Designing a nanobody against a molybdopterin synthase sulfur carrier subunit

Our target was the sulfur carrier subunit of molybdopterin synthase from the fungus Orbilia oligospora. The site spanned several strands and neighboring loops, where aromatic and aliphatic side chains lay alongside a number of acidic ones.

Here is the target sequence: MASTFTVLYFASAHTYTGKSEDAVPGPMTVSKLFPYLEEKYPGFRKKVLGSCALSVNLDYVDLAEDSEREIQNGDEVGIIPPVSSG

And here is the starting binder, a nanobody of 121 residues: QVQLVESGGGSVQAGGSLRLSCAASGYTSSIGIMAWFRQAPGKGDERVAVIVVYDDSANYADSVKGRFTISQDNAKNTVYLQMNSLKPEDTALYYCASASRIHYPHSVKNWGQGTQVTVSS

Modelled complex:
Amino acid sequence: MASTFTVLYFASAHTYTGKSEDAVPGPMTVSKLFPYLEEKYPGFRKKVLGSCALSVNLDYVDLAEDSEREIQNGDEVGIIPPVSSG
Amino acid sequence: QVQLVESGGGSVQAGGSLRLSCAASGYTSSIGIMAWFRQAPGKGDERVAVIVVYDDSANYADSVKGRFTISQDNAKNTVYLQMNSLKPEDTALYYCASASRIHYPHSVKNWGQGTQVTVSS
Repeated sequence: MASTFTVLYFASAHTYTGKSEDAVPGPMTVSKLFPYLEEKYPGFRKKVLGSCALSVNLDYVDLAEDSEREIQNGDEVGIIPPVSSG
Repeated sequence: QVQLVESGGGSVQAGGSLRLSCAASGYTSSIGIMAWFRQAPGKGDERVAVIVVYDDSANYADSVKGRFTISQDNAKNTVYLQMNSLKPEDTALYYCASASRIHYPHSVKNWGQGTQVTVSS
């Protein structure tokens, strides 16, 4: 049984964290993920996460409608910043 | 609905290269993410590479970083996996997946059938 889930960082999320991915202890709900990442990377919510799309096992999730969805150990979560204009 | 068809697999000696293709058809305009996975004999599925369609940002598994490159040709609705410096450990069934940007509960994830890659020493 895995004890973590994987968070994948794209684009500016990769740049801000300096990492392609993290192993995060789970399970945890979607609503708890961003606070966890903010504690690990101060400023992350304001500068990057606040505009990001989120995927769980390649399914796009809606942060408002899916806030209580539980991310299971072994899942892969994508942090996908919005399209760059240029 | 999206259909995915992989091609480009085959046998190659260690150190060689292969380029896999994944052609998407159907309602492709809603695709937000394309990915390559592999399944080696007796092992679970491994995410190899993921690409965000609208900005080309990519993420790679550590086991392939620096050797494999995911890319796309939007005019052909095709995603590629360029595999260089192949090792026997890369032997697996490689398959692609797509995810639509349509939100839950209407989100749609599609899988291809796969193409075999065999790397001999």

Residues are numbered sequentially along each chain, not by an antibody convention. Every structure and outcome here was computed, with each verdict coming from a predicted interface and none from a measurement at the bench.

Let's begin with the starting model. From CDR1, the binder's I33 rested against target Y60 and I80. In CDR2, V50, V52, S57 and N59 gathered around target F10, while Y54 reached the target loop from P81 to V83. Framework F37 and the CDR3 residues A99 and K109 met target L58, and R101, also in CDR3, lay against target Y60. Salt bridges joined binder R47 to target E21 and E76, and binder K109 to target D59. A script then chose substitutions, and each variant was built on and compared with the best design so far, which I'll call the template.

1. I33Y+R101Y, in CDR1 and CDR3, ranked far worse than the starting design. Both original residues had touched target Y60, with I33 also reaching I80, but the variant could not be placed reliably on the target. New aromatic rings may have crowded the space around Y60, though we can't assign the damage to either substitution. The starting design remained the template.

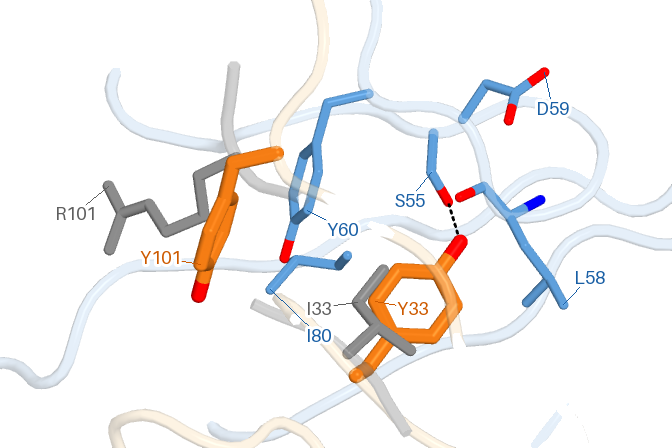
I33Y+R101Y is shown with the old side chains in gray, the new ones in orange, and target residues including L58, Y60 and I80 in blue. These views use one predicted model apiece and draw its polar contacts as dashes; the text goes by what most predictions agree on, which may be fewer bonds.

2. Y104R, in CDR3, left the ranking about where it was. The tyrosine had only grazed target Y60, E65 and D66, whereas the arginine formed a salt bridge with E65. An exposed charge pair competes with water, which may explain why this one brought no clear benefit. The substitution was not kept.

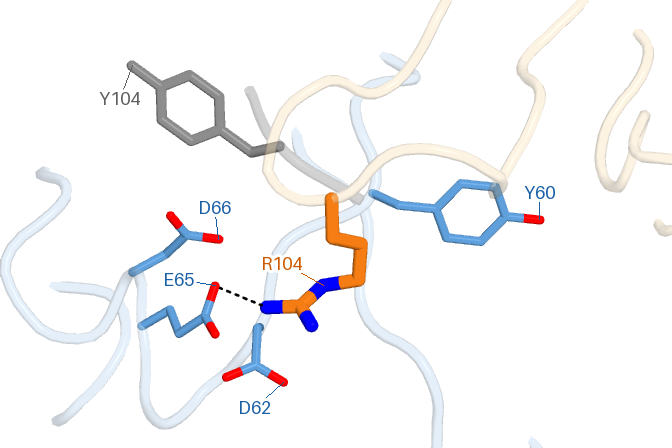
Y104R is shown beside target Y60, D62, E65 and D66.

3. For S107K, also in CDR3, the predicted effect was neutral. The serine had made only marginal contact with target D59 and Y60, while the lysine lay against Y60 and hydrogen-bonded to its backbone. Meanwhile, binder K109 lost its salt bridge to target D59. The gain and the loss may have canceled, and the template stayed as it was.

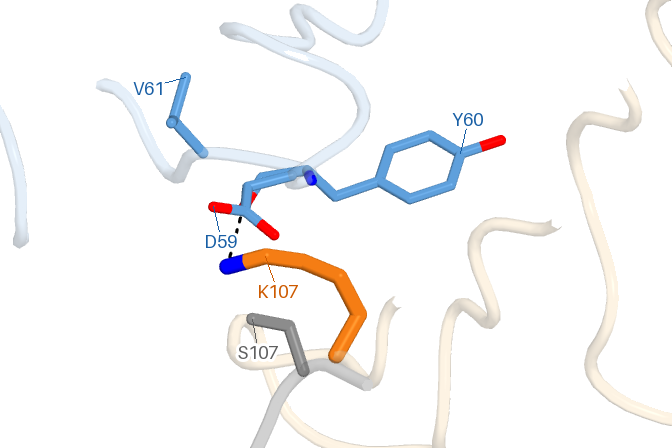
S107K appears with target D59, Y60 and V61.

4. With P105K in CDR3, the design ranked better. The proline had made no consistent contact with the target, but the lysine reached target D62 and E65, resting against them and forming salt bridges. A long, positively charged side chain plausibly suited this acidic loop, although removing proline could also have changed how CDR3 bent. This variant became the template.

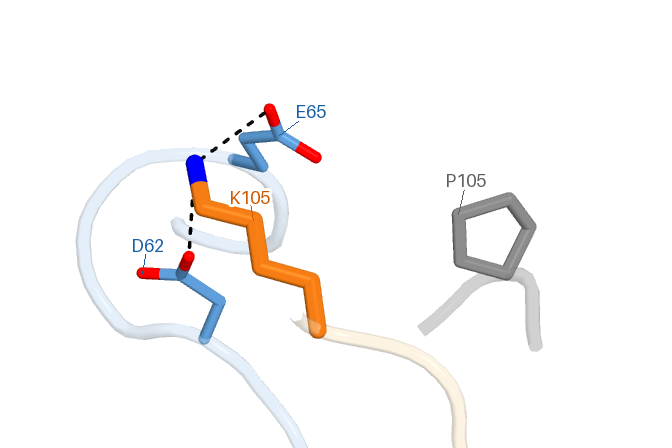
P105K is shown near target D62 and E65, with the old binder superimposed on the new pose.

5. Y54E+R101D, in CDR2 and CDR3, had a negative predicted effect. Binder Y54 had hydrogen-bonded to the backbone of target P81 and touched P82 and V83; glutamate kept only the V83 contact. At binder position 101, aspartate scarcely reached target Y60. Elsewhere, binder I33 lost target I80 and binder S107 lost Y60, although binder D55 and I102 picked up V83 and Y60, respectively. Shorter, acidic side chains probably covered these surfaces less well, and the pair was dropped.

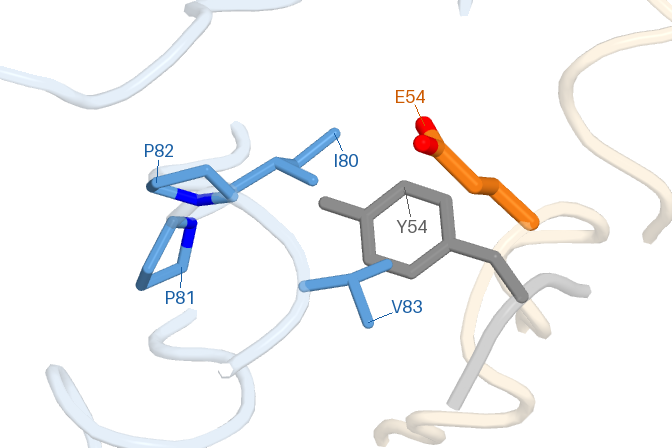
Y54E is shown against target I80, P81, P82 and V83.

6. G32S, in CDR1, ranked far worse than the template. The glycine had only brushed target Y60, yet with serine there the prediction gave no dependable arrangement of the complex. So slight a contact doesn't explain the result. Glycine can adopt backbone conformations that other residues find costly, and the loop may have relied on that. The template kept G32.

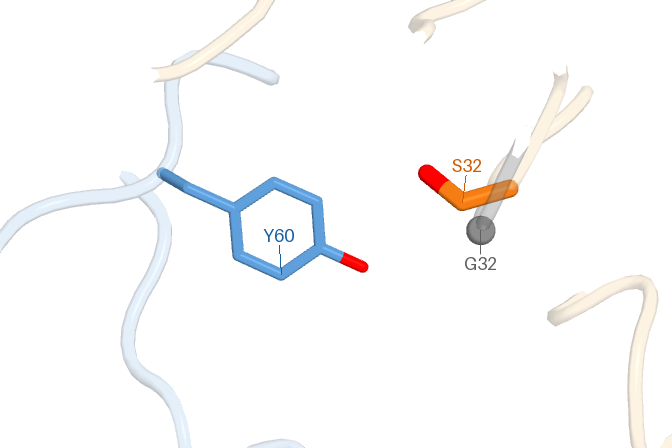
G32S appears next to target Y60.

7. I33L+A58T, in CDR1 and CDR2, made essentially no difference to the ranking. Leucine kept the isoleucine's contacts with target Y60 and I80 and added L58, while binder position 58 stayed at the fringe of target F10. Binder K109 lost its salt bridge to target D59. These modest changes in shape appeared to be tolerated together, but neither was carried forward.

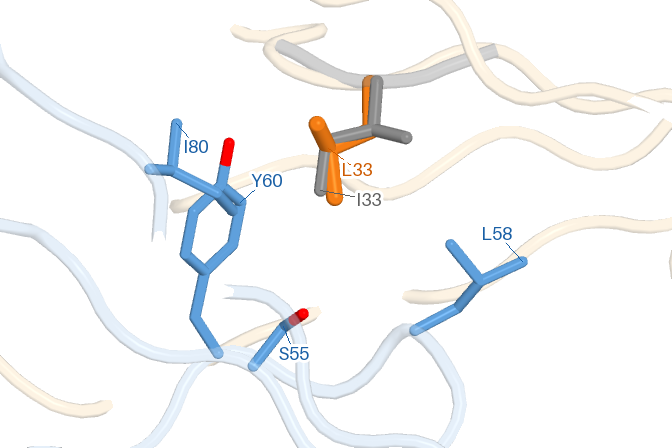
I33L is shown among target S55, L58, Y60 and I80.

8. For I33Q+D55I, in CDR1 and CDR2, the predicted effect was large and positive. Glutamine preserved the packing against target Y60 and I80, extended it to L58, and hydrogen-bonded to the L58 backbone, something an isoleucine side chain cannot do. At binder position 55, an aspartate that had hardly touched target A11 gave way to an isoleucine resting on V83, a natural nonpolar pairing. Around them, binder A35 gained contact with target L58, S57 a hydrogen bond to the backbone of target A11, and S107 a hydrogen bond to target D59. There were losses too: binder R47 let go of target L8 and E21, and Y54 lost its bond to the backbone of target P81. Either substitution could have driven the gain, and both joined P105K in the new template.

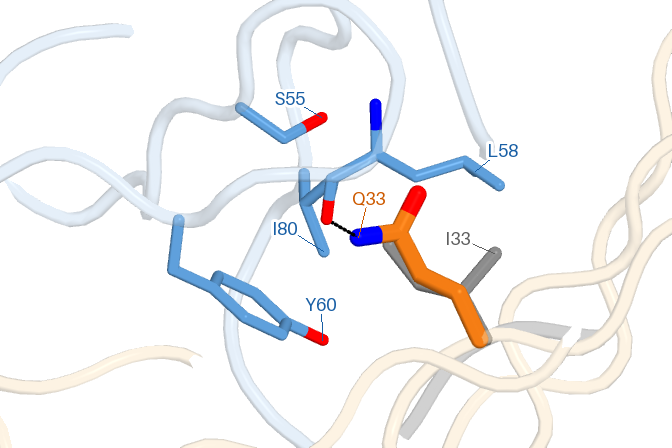
I33Q is shown among target S55, L58, Y60 and I80.

9. V52L+S100H, in CDR2 and CDR3, ranked worse. Locally, little changed: leucine met target F10 and I80 as valine had, and histidine, like serine, only skimmed target Y60. But binder Q33 lost its packing against target L58 and I80, and S107 its hydrogen bond to target D59. Binder R47, Y54 and N59 regained earlier contacts, apparently without making up the difference. The extra bulk may have shifted the fit, and neither substitution was retained.

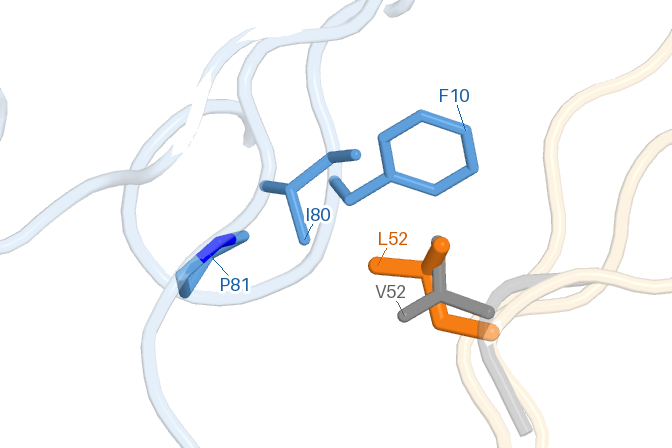
V52L appears with target F10, I80 and P81.

10. The predicted effect of S57Y, in CDR2, was strongly negative. Both side chains touched target F10 and A11, but tyrosine traded the serine's hydrogen bond with the A11 backbone for one with target H14. I would infer that a small residue, able to sit close to the target backbone, suited this spot better than a long one reaching beyond it. The template was unchanged.

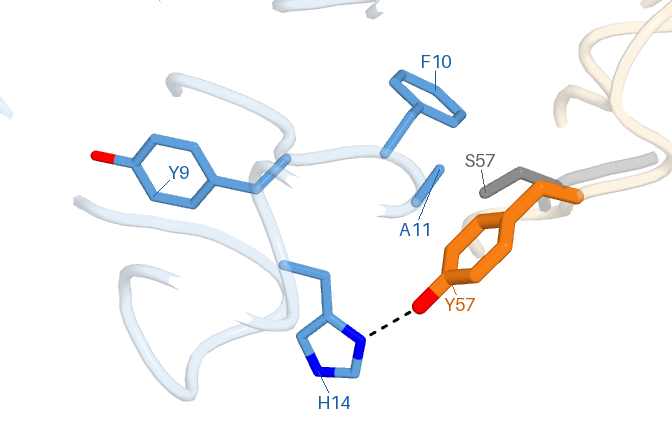
S57Y is shown with target Y9, F10, A11 and H14.

11. S100N+Y104N, both in CDR3, ranked far worse. In the template, S100 had only a glancing contact with target Y60, and Y104 had no persistent target partner. The variant had no trustworthy placement, so the contacts leave this result unexplained. An effect on the shape of CDR3 was possible, and the pair was discarded.

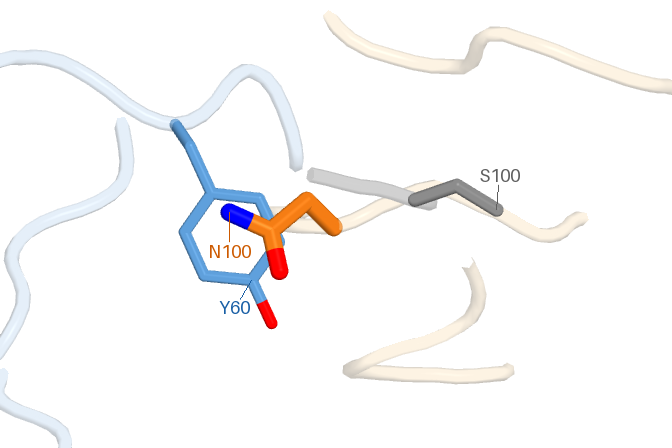
S100N is shown near target Y60, with the variant superimposed on the earlier design's pose.

12. G32D, in CDR1, had a negative predicted effect. Aspartate made fuller contact with target Y60 than glycine had, but binder Q33 lost target I80, A35 lost target L58, and S107 lost its hydrogen bond to target D59. Together with G32S, this suggested that adding a side chain here disturbed the surrounding fit. Size alone couldn't be the explanation, since the smaller serine had been more damaging in its own template. Glycine stayed.

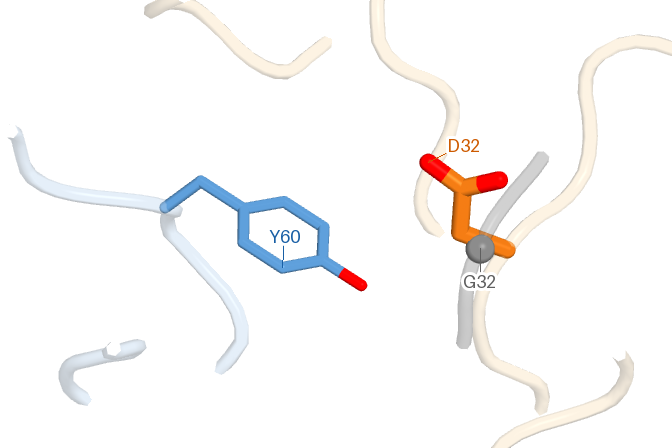
G32D appears next to target Y60.

13. With R101I in CDR3, the design ranked far worse. Arginine had lain against target Y60, and with isoleucine no reliable complex emerged. Unlike the earlier pairs involving this position, this variant isolated the loss of R101. Its reach and its positive charge, beside an aromatic ring in an acidic loop, may both have mattered; tyrosine, aspartate and isoleucine all lack that combination. The template kept its arginine.

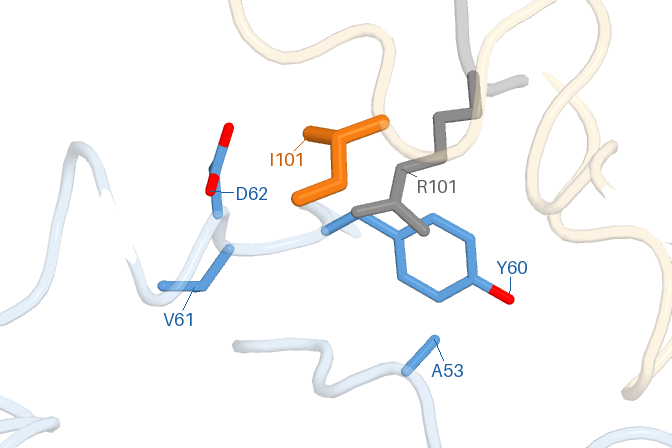
R101I is shown with target A53, Y60, V61 and D62.

14. For S57K+Y104S, in CDR2 and CDR3, the predicted effect was large and negative. Binder S57 had nestled against target F10 and A11 and bonded to the A11 backbone, while Y104 had held no steady contact. The variant's position was too uncertain to read new contacts from. A long lysine at 57 may have fitted poorly, as tyrosine seemed to, but Y104S could also have contributed. Neither was adopted.

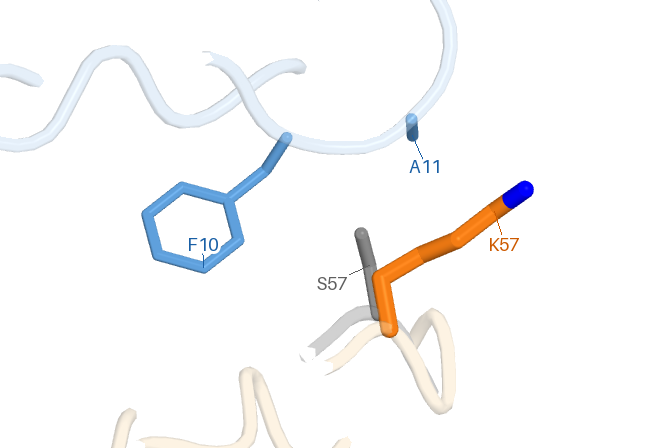
S57K is shown near target F10 and A11, with the variant overlaid on the earlier design's pose.

15. A99N, in CDR3, ranked far worse. Alanine had simply touched target L58; asparagine kept that contact, added Y60, and hydrogen-bonded to the L58 backbone. But notice the cost: binder Q33 lost its own bond to that backbone, and S107 lost its hydrogen bond and packing with target D59. The new amide may have competed with Q33, gaining contacts at its neighbors' expense. Alanine was retained.

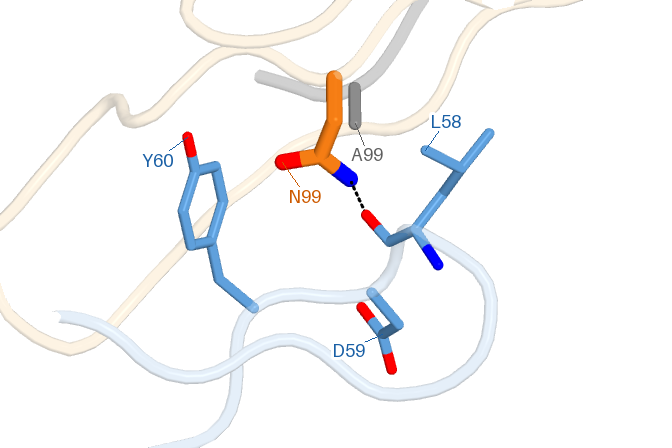
A99N appears beside target L58, D59 and Y60.

16. Y54A+K105G, in CDR2 and CDR3, ranked worse than the template. Alanine hardly reached target V83, where the tyrosine had rested. Glycine gave up the lysine's packing and salt bridge with target E65, leaving only faint contact with Y60 and D62. Both truncations removed plausible sources of predicted affinity, though their shares couldn't be separated, and the template stood.

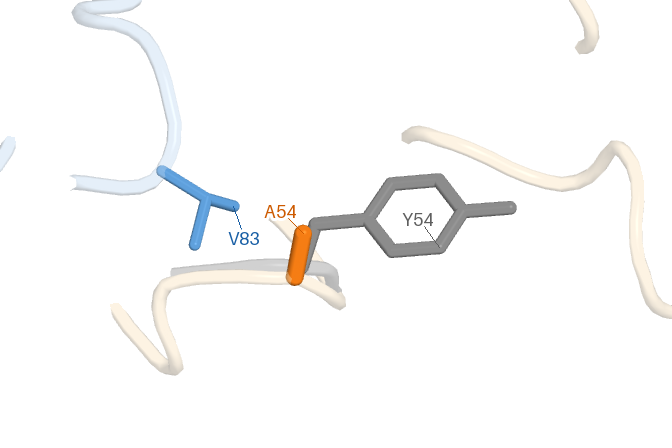
Y54A is shown beside target V83.

The best design overall was therefore variant 8, carrying I33Q+D55I+P105K. It ranked far better than the start, and its interface was predicted with confidence.

Here is its sequence: QVQLVESGGGSVQAGGSLRLSCAASGYTSSIGQMAWFRQAPGKGDERVAVIVVYIDSANYADSVKGRFTISQDNAKNTVYLQMNSLKPEDTALYYCASASRIHYKHSVKNWGQGTQVTVSS

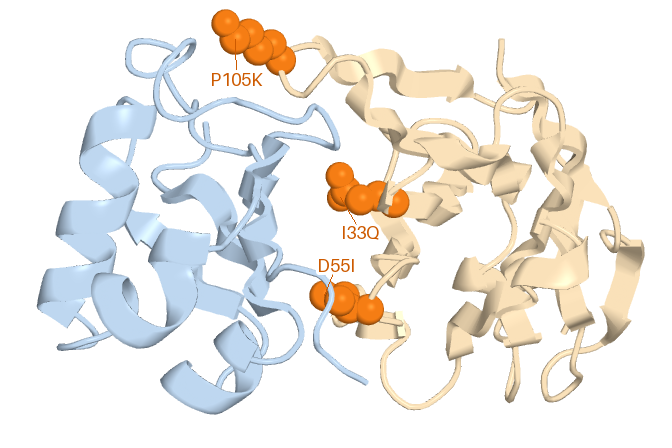
The whole final complex is shown with the target in pale blue, the binder in pale orange, and the side chains that differ from the start as orange spheres.

So what does this target want from a binder? Around target L58, Y60 and I80, the predictions favored close packing combined with hydrogen bonds to the backbone. Binder Q33 supplied both, with A35, F37 and a small A99 against target L58, and R101 against target Y60. Binder S107 and K109 added hydrogen bonds along the same target loop.

Around target F10 and A11, the favored design kept valines at binder positions 50 and 52, a small hydrogen-bonding serine at 57, and asparagine at 59. Target V83 was met by the nonpolar surfaces of binder Y54 and I55, although the benefit of I55 was seen only together with Q33. Near target E65, the predictions favored lysine at binder position 105, whereas a positive charge at 104 or 107 brought no clear gain.

The predictions argued against replacing binder G32 or R101 and against enlarging S57 or A99. Less directly, through paired substitutions, they also discouraged an aromatic ring at 33, shortening Y54, or adding bulk at 52 and 100. Above all, they favored new contacts that left the network around target L58, D59 and Y60 in place.